# Tuning a minibinder against an aldehyde ferredoxin oxidoreductase N-terminal domain-containing protein

The target is an aldehyde ferredoxin oxidoreductase N-terminal domain-containing protein from Candidatus Thorarchaeota archaeon SMTZ-45.

Target sequence: MASGVDRVVQGAFYGTGATLNMDKVGFRPKLVRVVNVASGGLCRIEWFKGMADDTGVKTSIDGDISVLTSLGITPRANGFALGADTDLNVSGELCHYEAHE

Starting binder: GSSRRSLSFEIENLATGETKTITFDEEQYEELKRKLRRLLREEGKPRYSLEVKTAFMEMVRKVAKKEGVPTGHVQNPNLVLREIFEDMQ

Predicted complex (target, then binder):
Amino acid sequence: MASGVDRVVQGAFYGTGATLNMDKVGFRPKLVRVVNVASGGLCRIEWFKGMADDTGVKTSIDGDISVLTSLGITPRANGFALGADTDLNVSGELCHYEAHE
Amino acid sequence: GSSRRSLSFEIENLATGETKTITFDEEQYEELKRKLRRLLREEGKPRYSLEVKTAFMEMVRKVAKKEGVPTGHVQNPNLVLREIFEDMQ
């Protein structure tokens, strides 16, 4: 058994176009990565402990890096919430995530 | 007798938080396995690559839609994929 290693959970979901709660992770994460893999999106966000709620570092398909000041990631007791950023949490578009304890 | 092959696993309804078991029937499962073989052997994608997981999730969406459930979340798709790869041997 690994000692001193935080849990890592991976998953996949289809975006909703509205704030969604991912509450089946099983822990409050210190790092969350989400990537939208739809052909026009290829957009990702990274959030880590110390950042404000509902924020995150967004990398767009064009390679632009910015900090979302809203519609980002908020940690929750058993997972995270994801806001409705129009390049990331797009209704019907497939996303993959990774959450670290 | 002949063997039937299907695959069952849980998905989560993101609107309600409820989980539901969905089942790929034999036709759906064979279709997915054919697509995965193409990705692995013809396109050279790693077993747990985003492309492989995406193909799996596309079938999840198709089956969930047929069963009348909303777009779902699958936690740890690599565990389900491992079972699928064992069946493909």

Every structure and binding call here is predicted, not measured.

## Design 1: L14N and R61M

The starting binder is the first template, the design to beat. Its loop residue L14 rests against target F13 and M22, while R61, in helix 2, touches target Y14 and hydrogen-bonds to the target's G92 backbone. If both swaps are made, the binder is predicted to bind far worse.

N14 finds the target's Y14 backbone and L20 but leaves F13 and M22, and M61 keeps only Y14. Lost hydrophobic cover and the missing arginine hydrogen bond may both contribute.

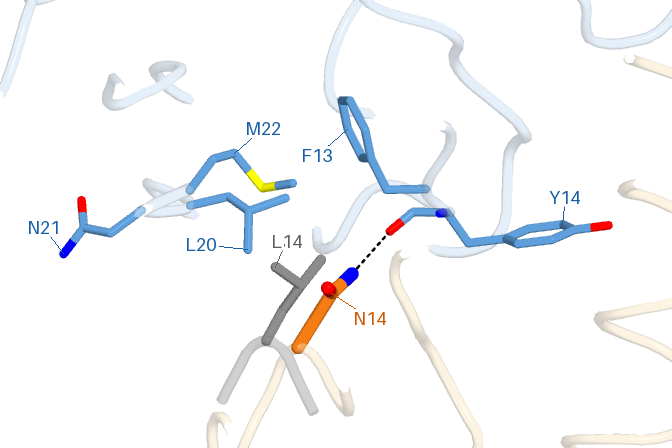
L14N beside target F13, Y14, L20 and M22, with the old side chain gray, the new one orange and target residues blue. These views use one predicted model apiece and draw its polar contacts as dashes; the text goes by what most predictions agree on, which may be fewer bonds.

## Design 2: K53E and Q75T

K53, in helix 2, grazes target Q10 and H96. Q75, in strand 3, touches target V9 and hydrogen-bonds to the target's K24 backbone. The predicted call for this pair: worse.

E53 gains a hydrogen bond to target H96, but T75 only brushes its neighbors. Threonine is probably too short to reach the backbone that glutamine held.

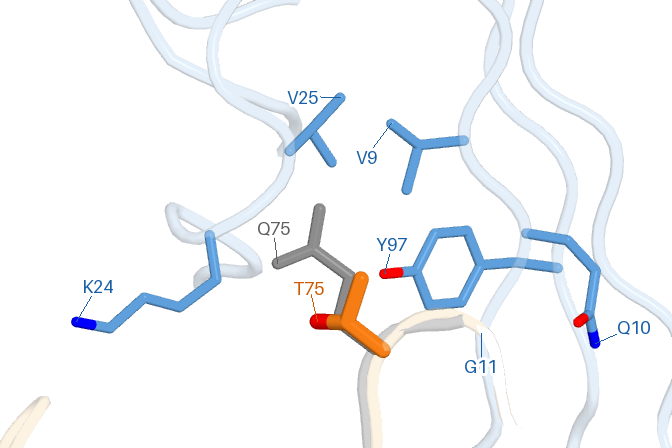
Q75T near target V9, K24 and Y97.

## Design 3: G72D, H73N and Q75I

All three sit in strand 3. G72 skims target A12 through Y14, H73 lies against target F13 and M22 and hydrogen-bonds to Y97, and Q75 holds the target's K24 backbone. The swaps yield a binder predicted to grip far less firmly than the template.

No reliable pose emerges. Asparagine lacks histidine's ring and isoleucine has no side-chain hydrogen bond to offer, but the blame cannot be divided.

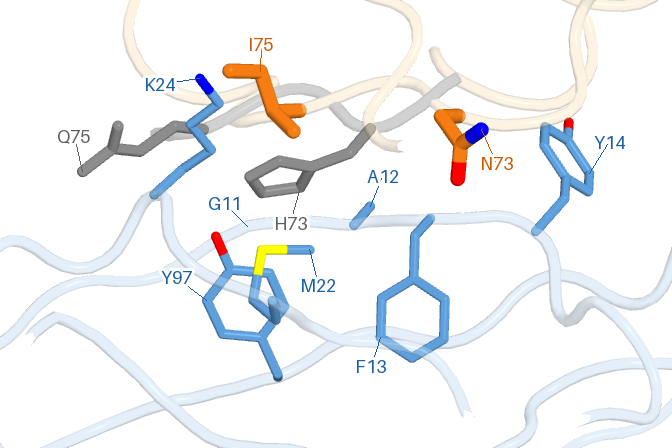
H73N and Q75I near target F13, M22, K24 and Y97.

## Design 4: K53Y, H73M and Q75I

K53 is peripheral, whereas H73 and Q75 hydrogen-bond to target Y97 and K24, respectively. With these swaps, the binder is expected to bind far worse.

The complex again has no dependable arrangement. Greasier side chains at 73 and 75 seem a poor trade for two polar anchors.

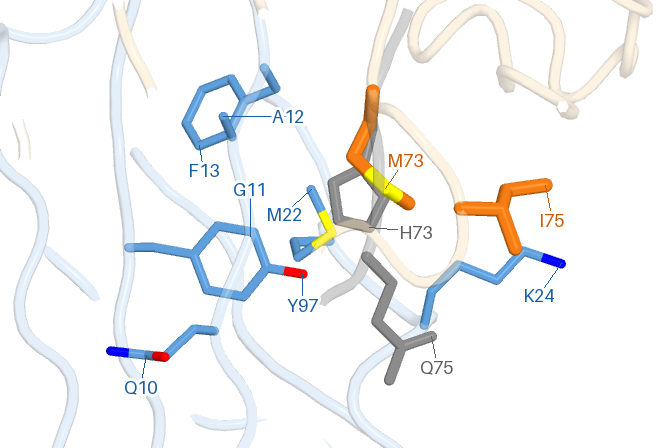
H73M and Q75I near target F13, M22, K24 and Y97.

## Design 5: K53S and H73Y

K53 lightly touches target Q10 and H96, and H73 meets target F13, M22 and Y97. The computed call: far worse.

S53 stays marginal. Y73 touches target A12, F13, M22 and K24 but loses the Y97 hydrogen bond, and binder L14 slips off M22. The larger ring may not fit where histidine does.

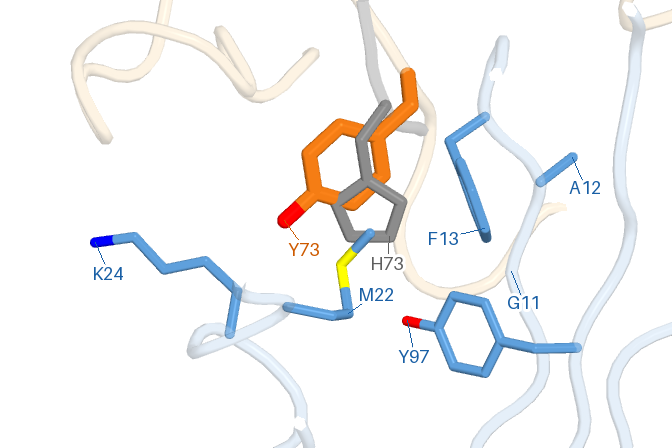
H73Y among target F13, M22, K24 and Y97.

## Design 6: G72P and E83K

G72 only skims target A12 through Y14, and E83, in helix 3, makes no lasting contact. These swaps yield a binder predicted to grip more firmly, and it becomes the template.

P72 leans on target Y14 and forms a backbone hydrogen bond with it, while binder T71 moves from Y14 to T16. Proline may hold the strand in a shape suited to pairing. K83 remains off the interface, though its effect is not isolated.

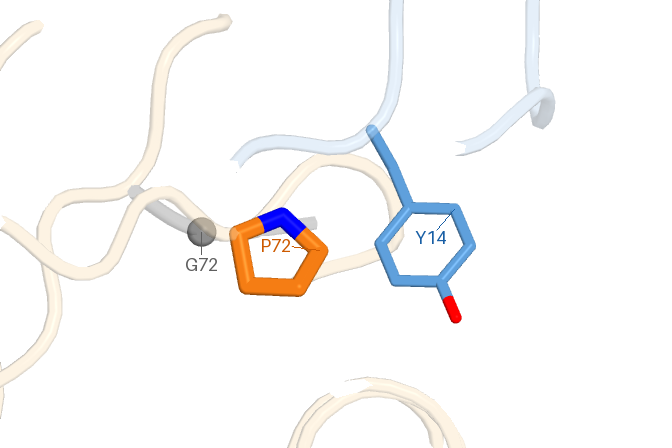
G72P beside target Y14.

## Design 7: P70E and Q75H

Loop residue P70 grazes target Y14. Q75 touches target V9 and K24, hydrogen-bonding to the latter's backbone. If both are swapped, the binder is predicted to bind better, so both carry forward.

E70 remains peripheral. H75 keeps the backbone bond and touches target V9 and V25, and binder K53 now hydrogen-bonds to target Q10. Histidine apparently offers the reach and polarity that threonine and isoleucine do not combine.

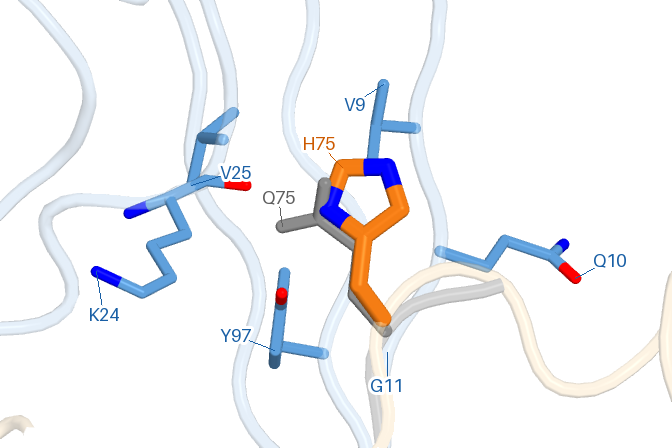
Q75H near target V9, K24 and V25.

## Design 8: M57L and T71L

M57, in helix 2, spans target A12, Y14 and L94, and loop residue T71 touches target T16. The predicted call: far worse.

L57 keeps its backbone hydrogen bond to target Y14 but no longer nestles against that residue, while L71 still touches T16. Branched leucine may cover the tyrosine poorly, or losing the hydroxyl at 71 may be costly.

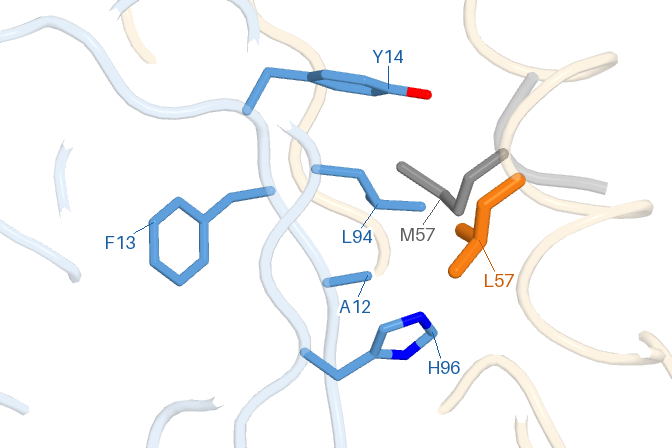
M57L near target A12, Y14 and L94.

## Design 9: A15L, T71S and H75Q

Loop residue A15 has no steady partner, T71 touches target T16, and H75 meets target V9, V25 and the K24 backbone. The swaps yield a binder predicted to grip more firmly, and it becomes the template.

L15 now covers target T16, S71 hydrogen-bonds to the target backbone at Y14 and G15, and the restored Q75 keeps the K24 bond. These gains plausibly outweigh the loss of hydrogen bonds from binder K53 to target Q10 and binder T54 to target H96.

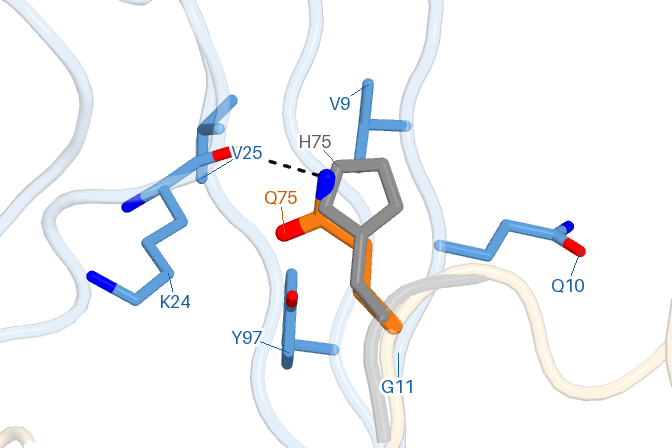
H75Q near target V9, K24 and V25.

## Design 10: R61K, V74L and Q75I

R61 touches target Y14 and G92, V74 in strand 3 pairs its backbone with target A12, and Q75 holds target K24. If all three are swapped, the binder is expected to bind far worse.

The pose shifts, none of the new residues keeps a steady contact, and binder S71 loses its bond to target Y14. Disrupted strand pairing is a likely cause.

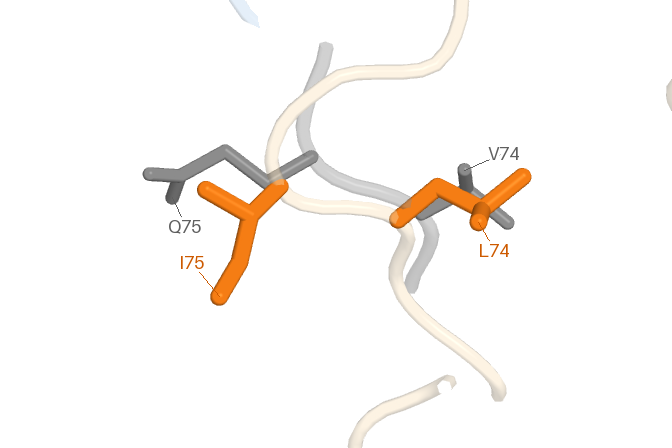
Q75I and V74L, with the template laid onto the variant's pose and no target residue near enough to draw.

## Design 11: L50K, H73Y and V74L

L50, in helix 2, lies against target V37 and H96. H73 hydrogen-bonds to target Y97, and V74 pairs with target A12. The computed call: far worse.

No convincing pose is found. Tyrosine at 73 and leucine at 74 each recur from earlier setbacks, and lysine brings a charge beside a hydrophobic target residue, so any could be responsible.

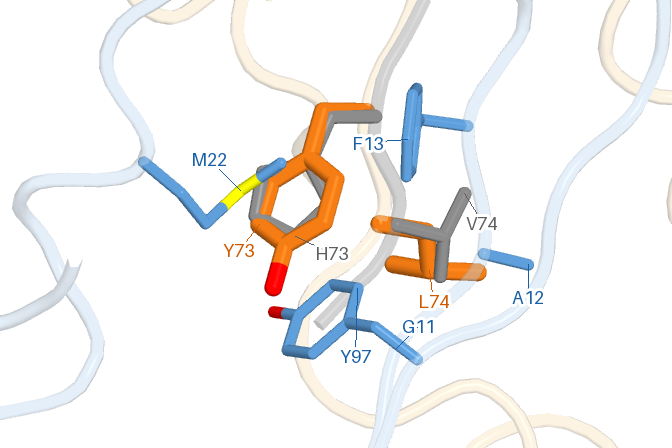
H73Y and V74L laid onto the template's pose, near target A12, F13, M22 and Y97.

## Design 12: E12M and L50F

E12, in strand 1, touches target K24, and L50 meets target V37 and H96. The pair yields a binder predicted to grip far less firmly.

M12 has no stable partner, F50 contacts target L42 and I61 instead, and binder S71 loses its bond to target Y14. The bulky ring may displace the helix, and methionine cannot complement a lysine's charge.

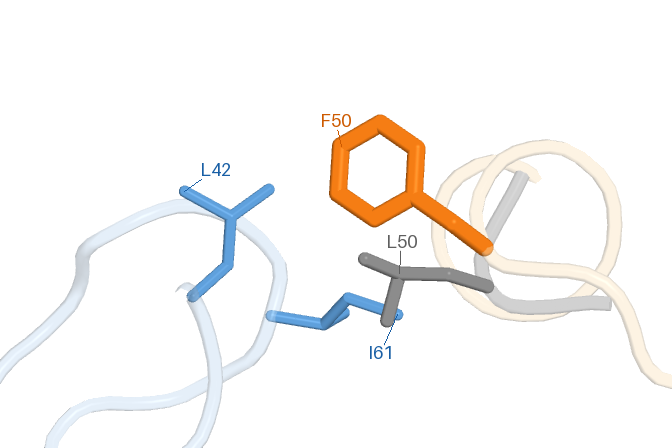
L50F near target L42 and I61, with the template laid onto the variant's pose.

## Design 13: L14F and L50M

L14 covers target F13 and M22, and L50 covers target V37 and H96. With both swapped, the binder is predicted to bind far worse.

Both new residues keep those partners, and F14 adds target L20. The contacts do not explain the drop.

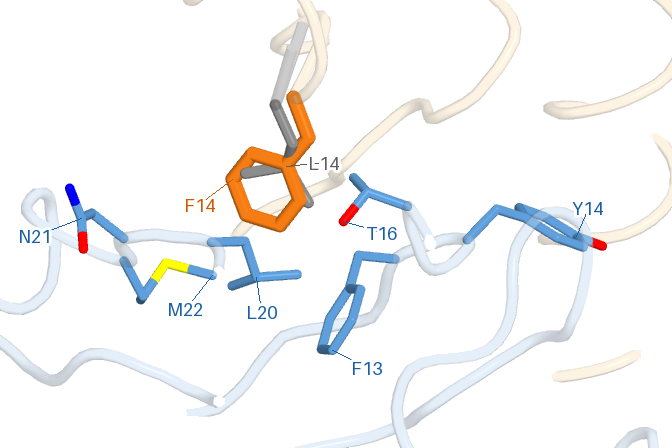
L14F near target F13, L20 and M22.

## Design 14: V74L and Q75M

V74 pairs with target A12, and Q75 touches target V9 and bonds to the K24 backbone. The predicted call: far worse.

The binder finds no trustworthy placement. Leucine favors strands less than valine does, and methionine has glutamine's reach without its hydrogen-bond donor, so either could loosen this segment.

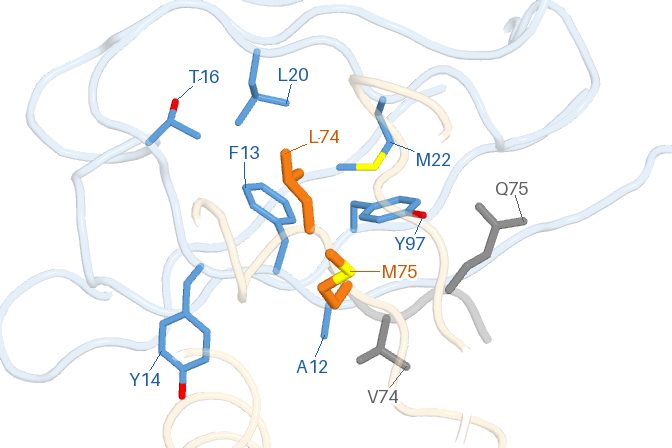
Q75M and V74L laid onto the template's pose, with target A12, F13, M22 and Y97.

## Design 15: T19D, R61H and S71N

T19, in strand 2, grazes target K24. R61 touches target Y14 and G92, and S71 bonds to the target backbone at Y14 and G15. These swaps yield a binder expected to grip less firmly.

D19 gains a salt bridge to target K24, but H61 loses G92 and N71 loses G15. Binder P72 also gives up its backbone bond to target Y14, and binder L15 leaves T16. One new charge pair apparently cannot offset a frayed strand end.

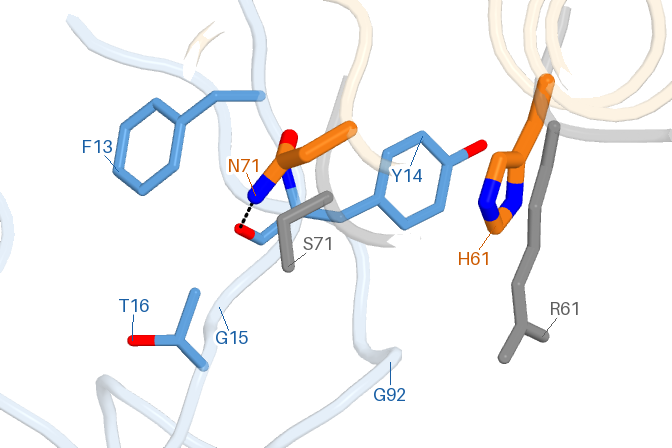
S71N and R61H around target Y14, G15, T16 and G92.

## Design 16: T54E, E58A and P72S

In helix 2, T54 touches target L94 and E58 brushes target Y14. P72 rests on that same tyrosine and pairs with its backbone. If these swaps are made, the binder is predicted to bind far worse.

There is no credible pose to inspect. Losing proline's rigidity and placing a charge beside target L94 are both plausible causes.

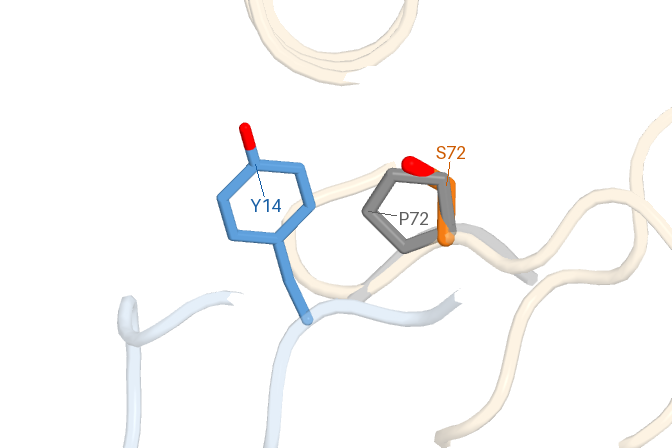
P72S beside target Y14, laid onto the template's pose.

## Design 17: L50T and K53L

L50 lies against target V37 and H96, while K53 only grazes target Q10 and H96. The computed call: about the same, so the template stays.

T50 largely withdraws, but L53 settles against target A12 and H96. One hydrophobic contact may be replacing another.

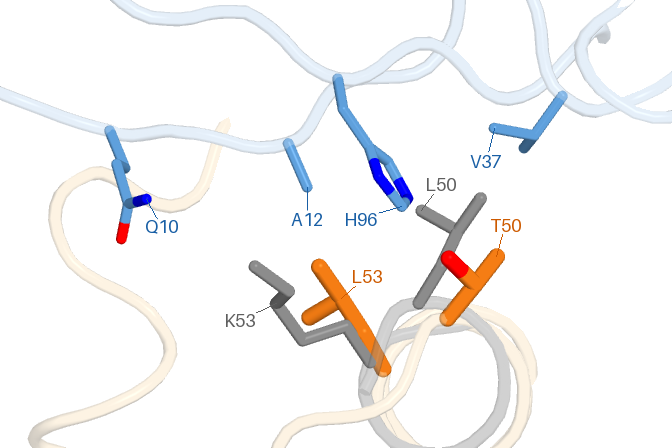
K53L and L50T near target Q10, A12, V37 and H96.

## Design 18: K53S and N76D

K53 is marginal, and loop residue N76 pairs its backbone with target Q10. The swaps yield a binder predicted to grip about as firmly, and neither is kept.

S53 just brushes target H96, and D76 preserves the pairing, which needs no side-chain atoms. The tolerance of K53S here points to H73Y as the likelier problem in design 5.

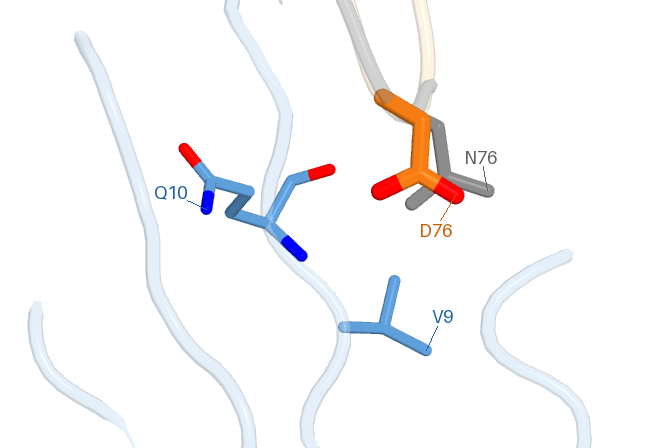
N76D beside target V9 and Q10.

## Design 19: M57F, E70K and D87E

M57 spans target A12, Y14 and L94, E70 grazes target Y14, and D87, in helix 3, has no steady contact. With all three swapped, the binder is predicted to bind about equally well, so the template stays.

Unlike leucine, F57 keeps all three partners, while K70 and E87 remain peripheral. Binder Q75 gains a hydrogen bond to target Y97, perhaps balancing the contacts that binder L50 and T54 lose with target H96 and L94.

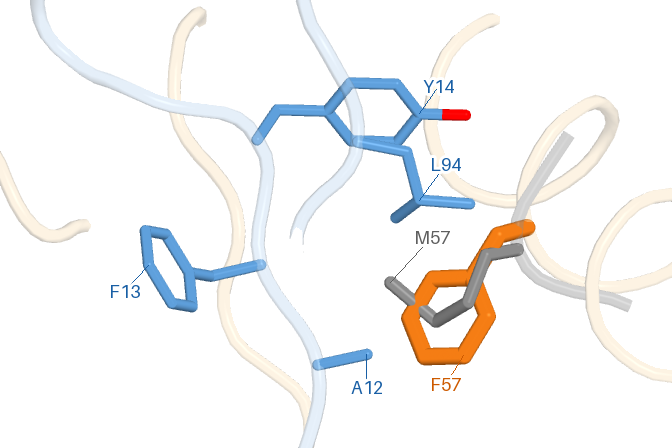
M57F near target A12, Y14 and L94.

## What this target wants

The best binder is design 9, which carries A15L, P70E, T71S, G72P and E83K. It is predicted to bind far better than the start, with a confidently modelled interface.

Final binder: GSSRRSLSFEIENLLTGETKTITFDEEQYEELKRKLRRLLREEGKPRYSLEVKTAFMEMVRKVAKKEGVESPHVQNPNLVLRKIFEDMQ

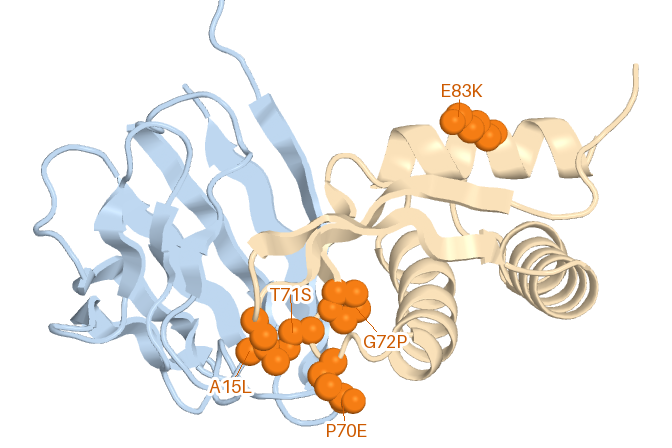
The final complex, with the target pale blue, the binder pale orange and side chains that differ from the start as orange spheres.

The predictions favor a binder that pairs with the target's strand from Q10 to Y14, through the backbones of binder N76, V74 and P72, with a small hydroxyl at 71 reaching the target's Y14 and G15 backbone. They favor histidine at 73, bonded to target Y97, valine at 74, and glutamine or histidine at 75 to reach the target's K24 backbone.

Around that strand, the modelled preference is for binder leucines at 14 and 15, over target F13, M22 and T16, and for methionine or phenylalanine at 57 and arginine at 61, against target Y14. Binder positions 53 and 70 look tolerant, and 76 accepts aspartate.

The predictions argue against replacing H73, putting leucine at 74 or a hydrophobic residue at 75, and using longer or bulkier side chains at 50 and 71. Because the swaps came in groups, these preferences are inferences, but extra contacts repeatedly fail to compensate when the strand's hydrogen bonds are lost.